Substitutions in a minibinder designed against a DUF494 family protein

The target was a DUF494 family protein from the Patescibacteria group, possibly a single domain of it.

Target sequence: MVAAKKPNDGLGKLIRLLIDFDAFVVSEWPTTMEELLTILVDNDLLDDSNQGKVLSCETAEEQLAALVEMLIVDGILEPSYRKDLGLPEPEPSPLPSLG

Starting binder sequence: SEEKVFAPLLKQLSPEIRAFFLKNLKDFQKKMRRIEREAAALGVGPGGLVSREDFEAKLRFNRRLFLYQMEKKLEGKASPAELAAIRAERARQQ

Backbone model:
Amino acid sequence: MVAAKKPNDGLGKLIRLLIDFDAFVVSEWPTTMEELLTILVDNDLLDDSNQGKVLSCETAEEQLAALVEMLIVDGILEPSYRKDLGLPEPEPSPLPSLG
Amino acid sequence: SEEKVFAPLLKQLSPEIRAFFLKNLKDFQKKMRRIEREAAALGVGPGGLVSREDFEAKLRFNRRLFLYQMEKKLEGKASPAELAAIRAERARQQ
């Protein structure tokens, strides 16, 4: 019989980051994206519509990237945390978009 | 002391919106005092278990969270100018 496999390291890091920063208080840590999203919606840190968008992504990596981007866009996470979570940096604008 | 931190923002809010903000600030202040007490118990800075940088980042993070939640709760109630003021204060808490 094969031993259990490691969970997604990026999701685990995000969960630990949010708990360490006191973003929410739970008696039992979430271990899945679905559990985390429920907690975030319950704490008014994510809209219901965005929860559905994250879960509609095909892969766990895409789900994590979508959630982290939403949190960054909303100013909850600093953009620098993409590296810590194993996510690529978005493509920067080549120059300011001045009229 | 979080009231002191947000004093410039509070002055930009109508009396009704300010009262709502202050009501929610009570619980937030309790959270921030807990964070401060926990950090003090571990020791902040040289010779302690918590770096000053990490401690200050946690304070700023939680202020951004509080302001985000306030913005969501005040959507449809506060004026666009008041919501913009809340967003500006969130940006200052980087």

All structures and outcomes below were computed predictions, and none was measured in an assay.

If tested, the binder variant K23A would be expected to come out about level with the starting design. Position 23 lay in the binder's second helix, and neither lysine nor alanine made a persistent contact with the target, which probably explained why losing the long, charged side chain mattered little. The starting design remained the running best.

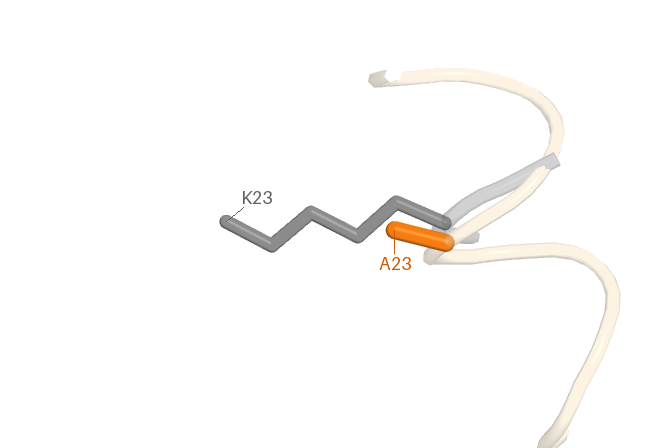
K23A, with the old side chain in gray and the new one in orange; target residues, otherwise blue, were too distant to be drawn. Dashes in these pictures mark polar contacts in a single prediction; the text counts only contacts that most of the models share.

Adding K58I+N62K, in the third helix, was predicted to weaken binding. Binder K58 had formed a salt bridge with target D22, rested against F21 and D22, and hydrogen-bonded to the D20 backbone, while binder N62 had bonded to the backbone of target F21. The variant could not be placed reliably. Isoleucine could supply none of lysine's polar interactions, a plausible cost, although N62K may also have contributed. Neither substitution was kept.

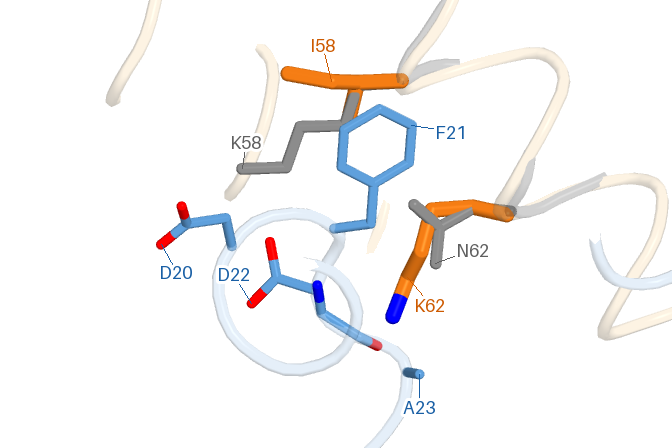
K58I+N62K laid onto the earlier design's pose, with target D20, F21, D22 and A23.

The computed verdict on R90I was greatly improved binding. In the fourth helix, arginine had hydrogen-bonded to the backbone of target D74. Isoleucine instead lay against target G75, whose backbone also gained a hydrogen bond from binder Q94. Glycine leaves its main chain exposed, and a compact nonpolar group may have covered that surface better than a long, flexible arginine. This variant became the running best.

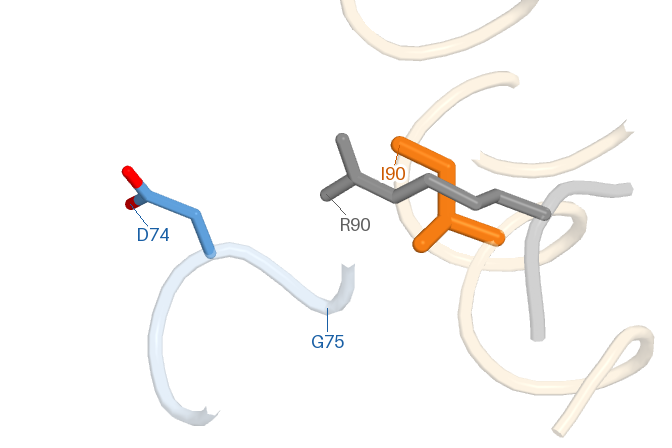
R90I, with target D74 and G75.

K58R+Y68R was evaluated next and was predicted to bind far more weakly than the running best. At binder position 58, arginine kept the contacts with target D20 and F21 but lost those with D22, including the salt bridge. Further along the third helix, R68 formed a salt bridge with target D74 and still met I76, but gave up the tyrosine's packing against D44 and L45. A new hydrogen bond from binder R87 to the target V73 backbone evidently did not compensate. Either substitution could have been responsible, and both were dropped.

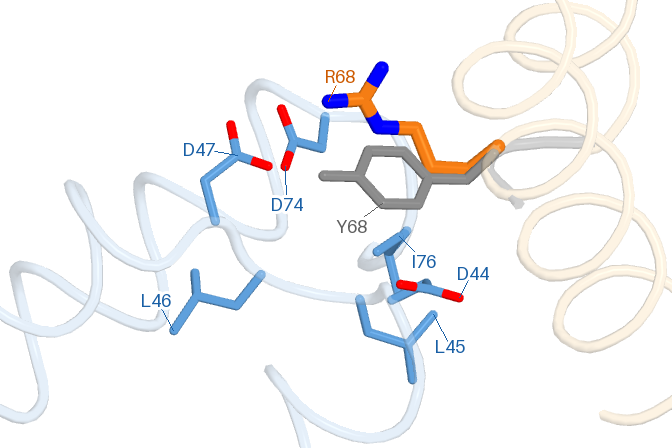
Y68R, with target D44, L45, L46, D47, D74 and I76.

In a test, K72R would be expected to perform about as well as the running best. This third-helix position kept its salt bridge with target D47, and exchanged packing against D44 for packing against D47 and a hydrogen bond to the L46 backbone. Either basic side chain appeared adequate beside this acidic loop, and lysine was retained.

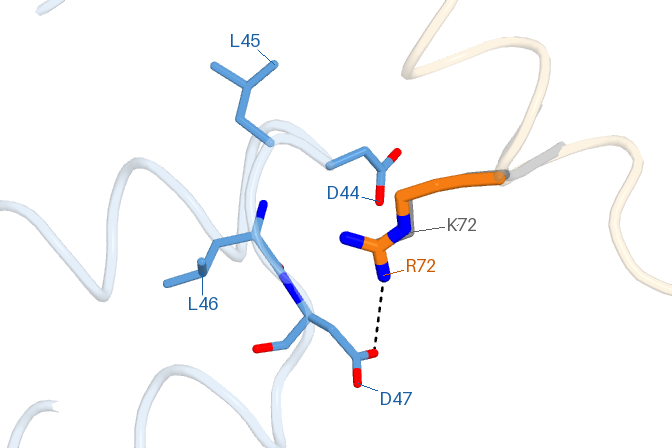
K72R, with target D44, L45, L46 and D47.

Introducing Y68L made the modelled binding weaker. Leucine preserved contact with target L45, D74 and I76, but no longer reached D44 and could not hydrogen-bond to D74. Elsewhere, binder F61 lost contact with target L18, and binder R64 and K72 lost their salt bridges to target E78 and D47, respectively. These scattered losses suggested that the large aromatic ring helped to seat the whole third helix. Tyrosine was kept.

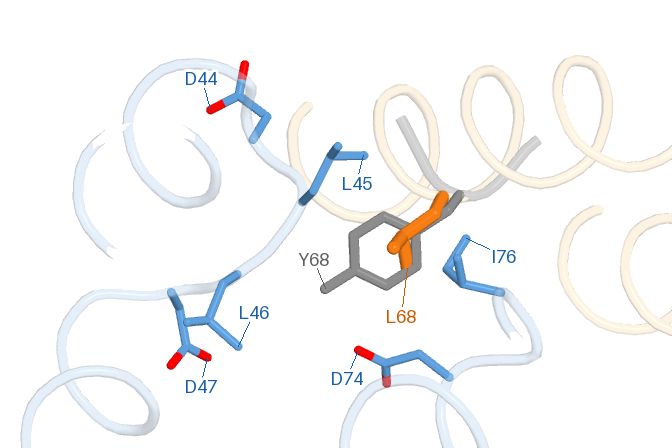
Y68L, with target residues including D44, L45, D74 and I76.

For I35P+F61K, the prediction was greatly reduced binding. Binder I35, in the second helix, had only grazed target D22, whereas binder F61, in the third, had nestled among target L18, F21, A23 and I76. No dependable arrangement of the new complex emerged. Proline tends to disrupt a helix, and lysine would bring a charge into a hydrophobic patch, so either could have done the damage. The pair was discarded.

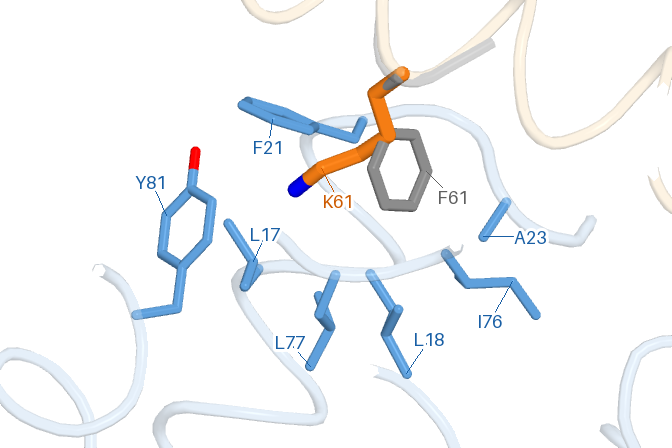
F61K laid onto the earlier design's pose, with target residues including L18, F21, A23 and I76.

On evaluation, V50M+Q69K was predicted to bind more strongly than the running best. Binder position 50, in a loop, had no lasting target contact before or after. In the third helix, Q69 had hydrogen-bonded to the target N43 backbone and lain against D44 and L45. Lysine kept only the L45 contact, and binder Y68 also lost touch with target D44. The contacts therefore did not explain the gain. A positive charge near target D44 and D47 may have helped, but an effect of V50M could not be excluded. Both substitutions were carried forward alongside R90I.

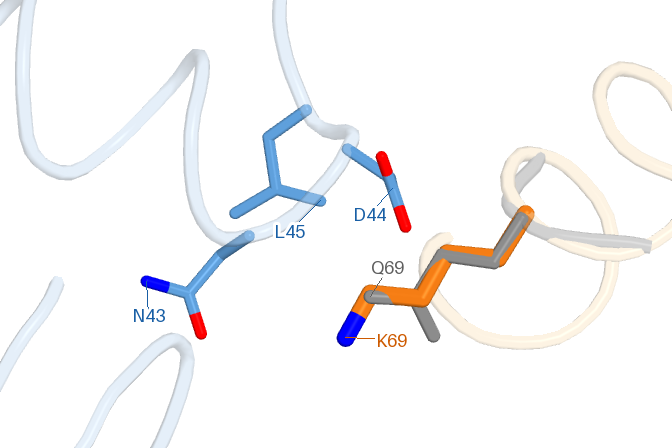
Q69K, with target N43, D44 and L45.

If tested, A57V+F61N would be expected to fall far behind the running best. Binder A57, a helical turn from F61, had made glancing contact with target F21 and Y81, and the variant's position on the target was uncertain. A small, polar asparagine probably could not replace the phenyl ring against target L18, F21, A23 and I76, although the branched valine may also have fitted poorly. Neither was adopted.

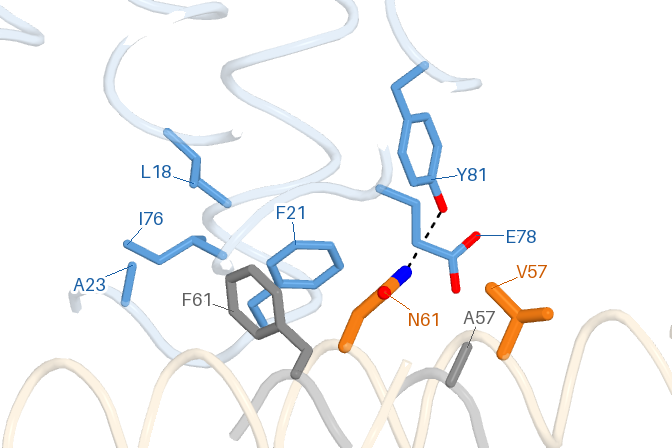
A57V+F61N, with target L18, F21, A23, I76, E78 and Y81.

Adding L22K+L65V to the binder was predicted to tighten binding. Binder position 22, in the second helix, made no sustained target contact in either form. In the third helix, L65 had touched target A23, L45 and I76, whereas valine met only L45. Binder K69 gained a hydrogen bond to the target N43 backbone, while the bonds from binder Y68 to target D74 and from binder Q94 to target G75 disappeared. The smaller side chain may have let the helix settle differently, but its effect was not separated from that of L22K. Both entered the running best.

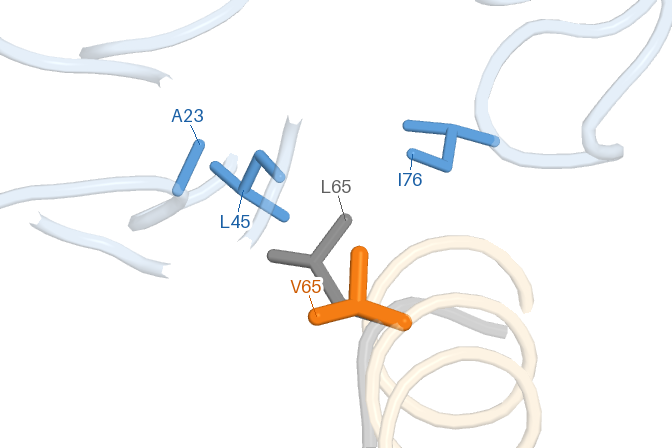
L65V, with target A23, L45 and I76.

The predicted verdict on R64F+Y68M was a large loss of binding. Binder R64, in the third helix, had hydrogen-bonded to the backbone of target G75 and I76 and paired with E78, and binder Y68 had covered target L45, D74 and I76. The variant had no well-defined binding mode. Phenylalanine lacked the charge and hydrogen-bond donors suited to that loop, and methionine lacked tyrosine's broad ring, so both were plausible causes. The running best was unchanged.

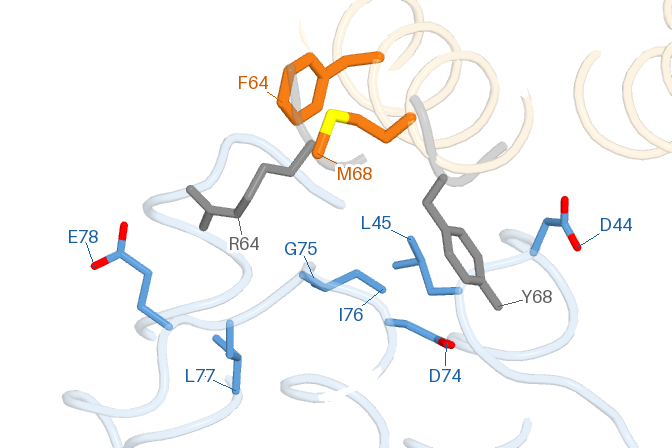
R64F+Y68M, with target residues including L45, D74, G75, I76 and E78.

A81K was evaluated and was expected to bind about as strongly as the running best. Neither residue at this position in the binder's fourth helix engaged the target consistently. Binder K58 lost its packing against target D22, with no evident overall cost. Extra positive charge away from the interface seemed to offer little here, and the substitution was not kept.

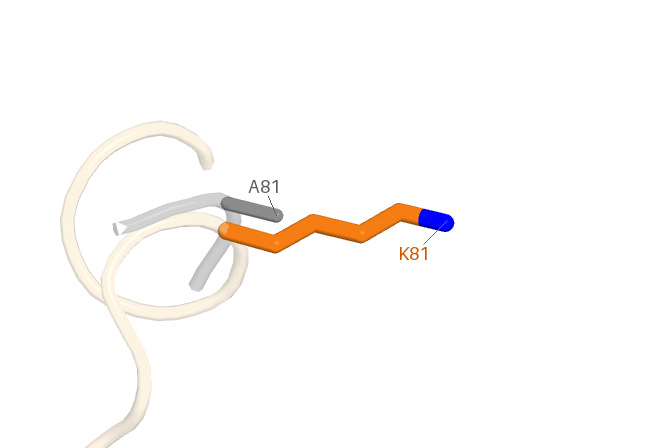
A81K, with no target residue near enough to be drawn.

Put to a test, K58H+R60K would be expected to trail the running best by a wide margin. Histidine still lay against target F21 and formed hydrogen bonds with its backbone and with D22, but the D22 salt bridge and the bond to the D20 backbone were gone. Nearby in the third helix, binder R60 had formed a salt bridge with target E78, which lysine did not maintain. Histidine is mostly neutral and lysine has less reach than arginine, so lost charge pairing at either site was a likely cause. Both substitutions were set aside.

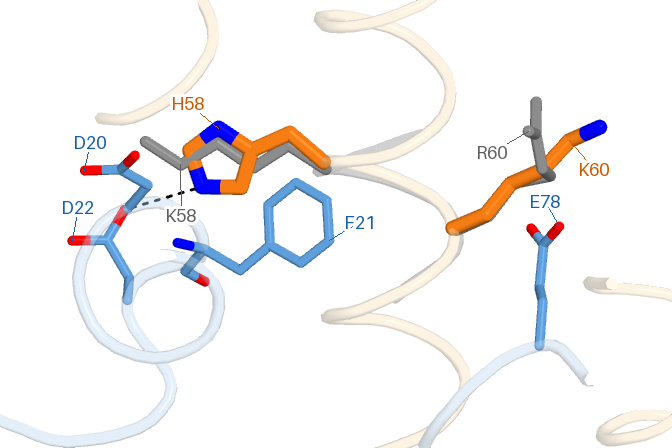
K58H+R60K, with target D20, F21, D22 and E78.

Introducing K69M made the predicted binding much weaker. Lysine had hydrogen-bonded to the backbone of target N43 and rested against D44, whereas methionine only brushed them. Because the two side chains are similar in length, the result pointed to lysine's charged, hydrogen-bonding tip as the useful feature at this acidic edge, consistent with the earlier gain from V50M+Q69K. Lysine stayed.

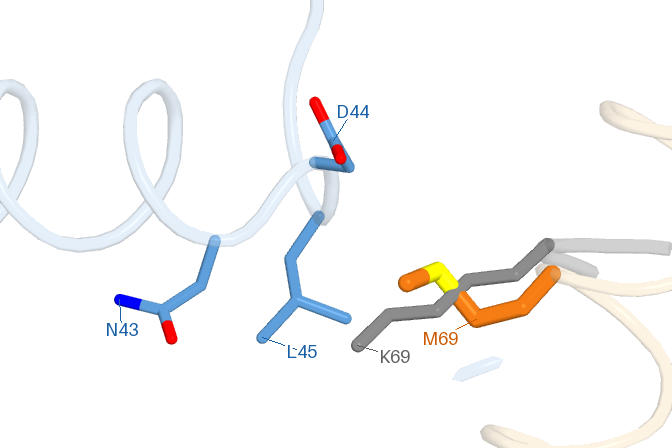
K69M, with target N43, D44 and L45.

For K31W+K72N, the computed verdict was sharply reduced binding. Binder K31, in the second helix, had donated a hydrogen bond to the target D22 backbone, while binder K72 by now made only marginal contact with target D47. The new complex was too uncertain for its contacts to be read. A bulky tryptophan may have been hard to accommodate, and each substitution removed a positive charge near an aspartate. Neither was carried forward.

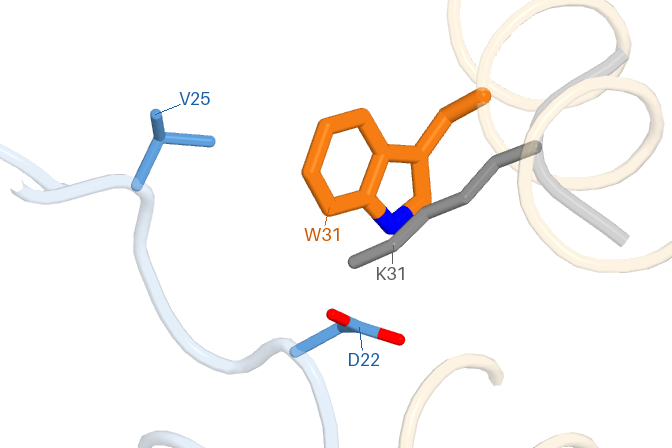
K31W, with target D22 and V25.

When evaluated, F61Y+K72M was predicted to bind much more weakly than the running best. No reliable placement was obtained. Tyrosine added only a hydroxyl to the binder's ring, but burying that group among target L18, F21, A23 and I76 could have been costly without a hydrogen-bonding partner. K72M also removed a charge near target D47, so the loss could not be assigned to F61Y alone. The pair was rejected.

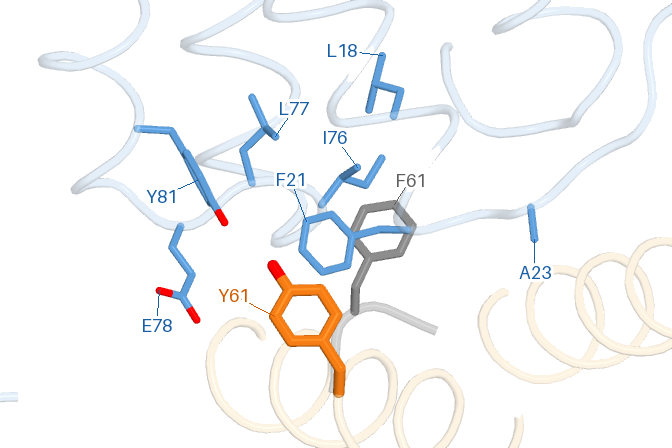
F61Y, with target residues including L18, F21, A23, I76 and Y81.

If tested, F61R+R64D would be expected to finish far behind the running best. The variant's orientation on the target was unresolved, leaving only the earlier contacts as a guide. Arginine at binder position 61 would put a charge into the target's hydrophobic patch, and aspartate at position 64 would face target E78 with a like charge while giving up the bonds to the G75 and I76 backbone. Either mismatch might have sufficed, and neither substitution was retained.

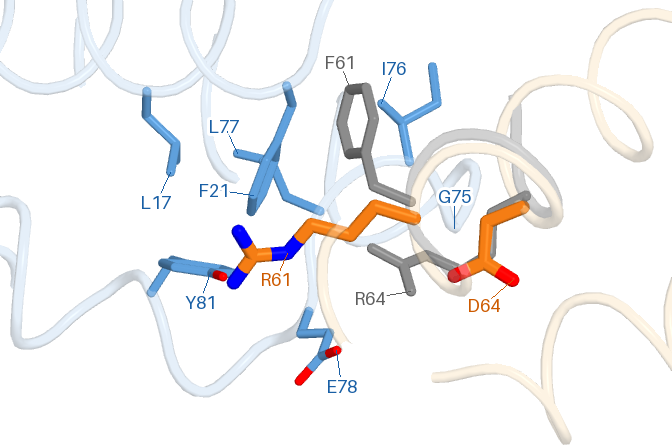
F61R+R64D laid onto the earlier design's pose, with target residues including F21, G75, I76 and E78.

Adding K58L+F61A was predicted to weaken binding severely. The complex could not be modelled with confidence. Leucine lacked the amino group that had engaged target D20 and D22, and alanine was presumably too small to fill the space among target L18, F21, A23 and I76. The separate costs were unknown, and the running best stood.

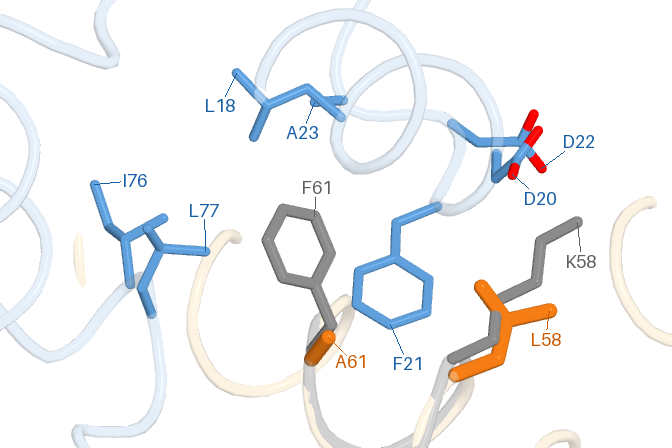
K58L+F61A laid onto the earlier design's pose, with target residues including L18, D20, F21, D22 and I76.

The modelled verdict on A57G was reduced binding. Alanine had lightly touched target F21 and Y81, and glycine kept only the faint contact with F21. Removing the methyl group may have cost some packing, and glycine's flexibility may also have destabilized the binder's third helix. Alanine was retained.

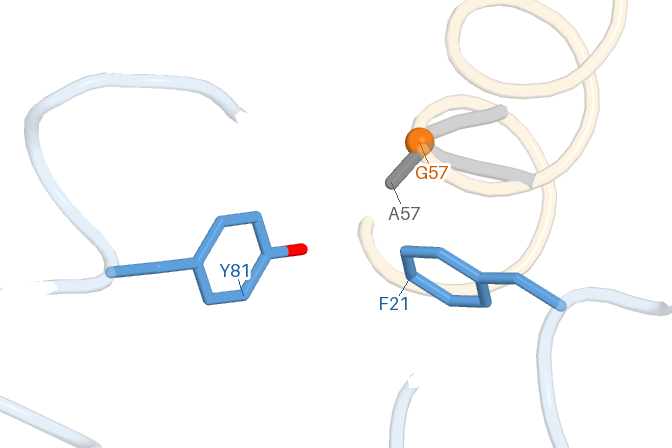
A57G, with target F21 and Y81.

The best design overall carried L22K+V50M+L65V+Q69K+R90I. It was predicted to bind far better than the starting design, and its interface was modelled with confidence.

Final binder sequence: SEEKVFAPLLKQLSPEIRAFFKKNLKDFQKKMRRIEREAAALGVGPGGLMSREDFEAKLRFNRRVFLYKMEKKLEGKASPAELAAIRAEIARQQ

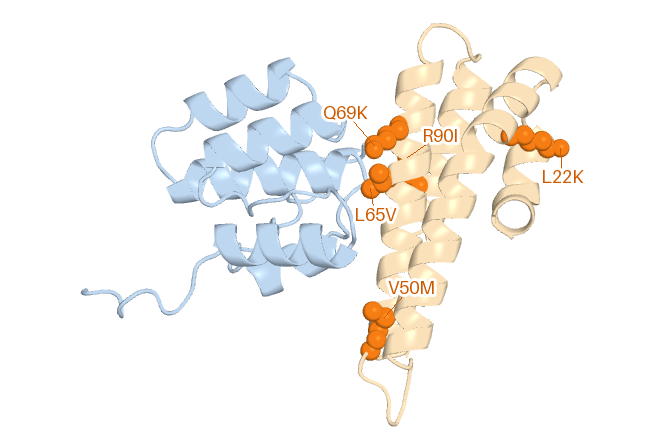
The whole final complex, with the target in pale blue, the binder in pale orange and the side chains that differ from the start as orange spheres.

Taken together, the predictions favored a binder whose third helix presented a nonpolar center flanked by basic residues. At the center, binder F61 met target L18, F21, A23 and I76, and binder Y68 covered target L45, D74 and I76, where its ring did better than leucine. Valine sufficed at binder position 65, and alanine was preferred to glycine at 57. In the fourth helix, a nonpolar isoleucine at 90, against target G75, gave the only gain traceable to a single substitution.

Around this center, the predictions favored side chains able to pair with the target's acidic groups and exposed backbone. Binder K31, R34, K58 and N62 engaged the target segment from D20 to D22. Binder R60 and R64 paired with target E78, binder K69 met target N43 and D44, and binder R87 bonded to the backbone of target V73 and D74. The clearest changes to avoid were K69M, Y68L and A57G, each unfavorable on its own. Every variant that replaced binder K58, F61 or R64, or removed the charge at 72, was also predicted to bind more weakly, although each carried a second substitution that may have shared the responsibility.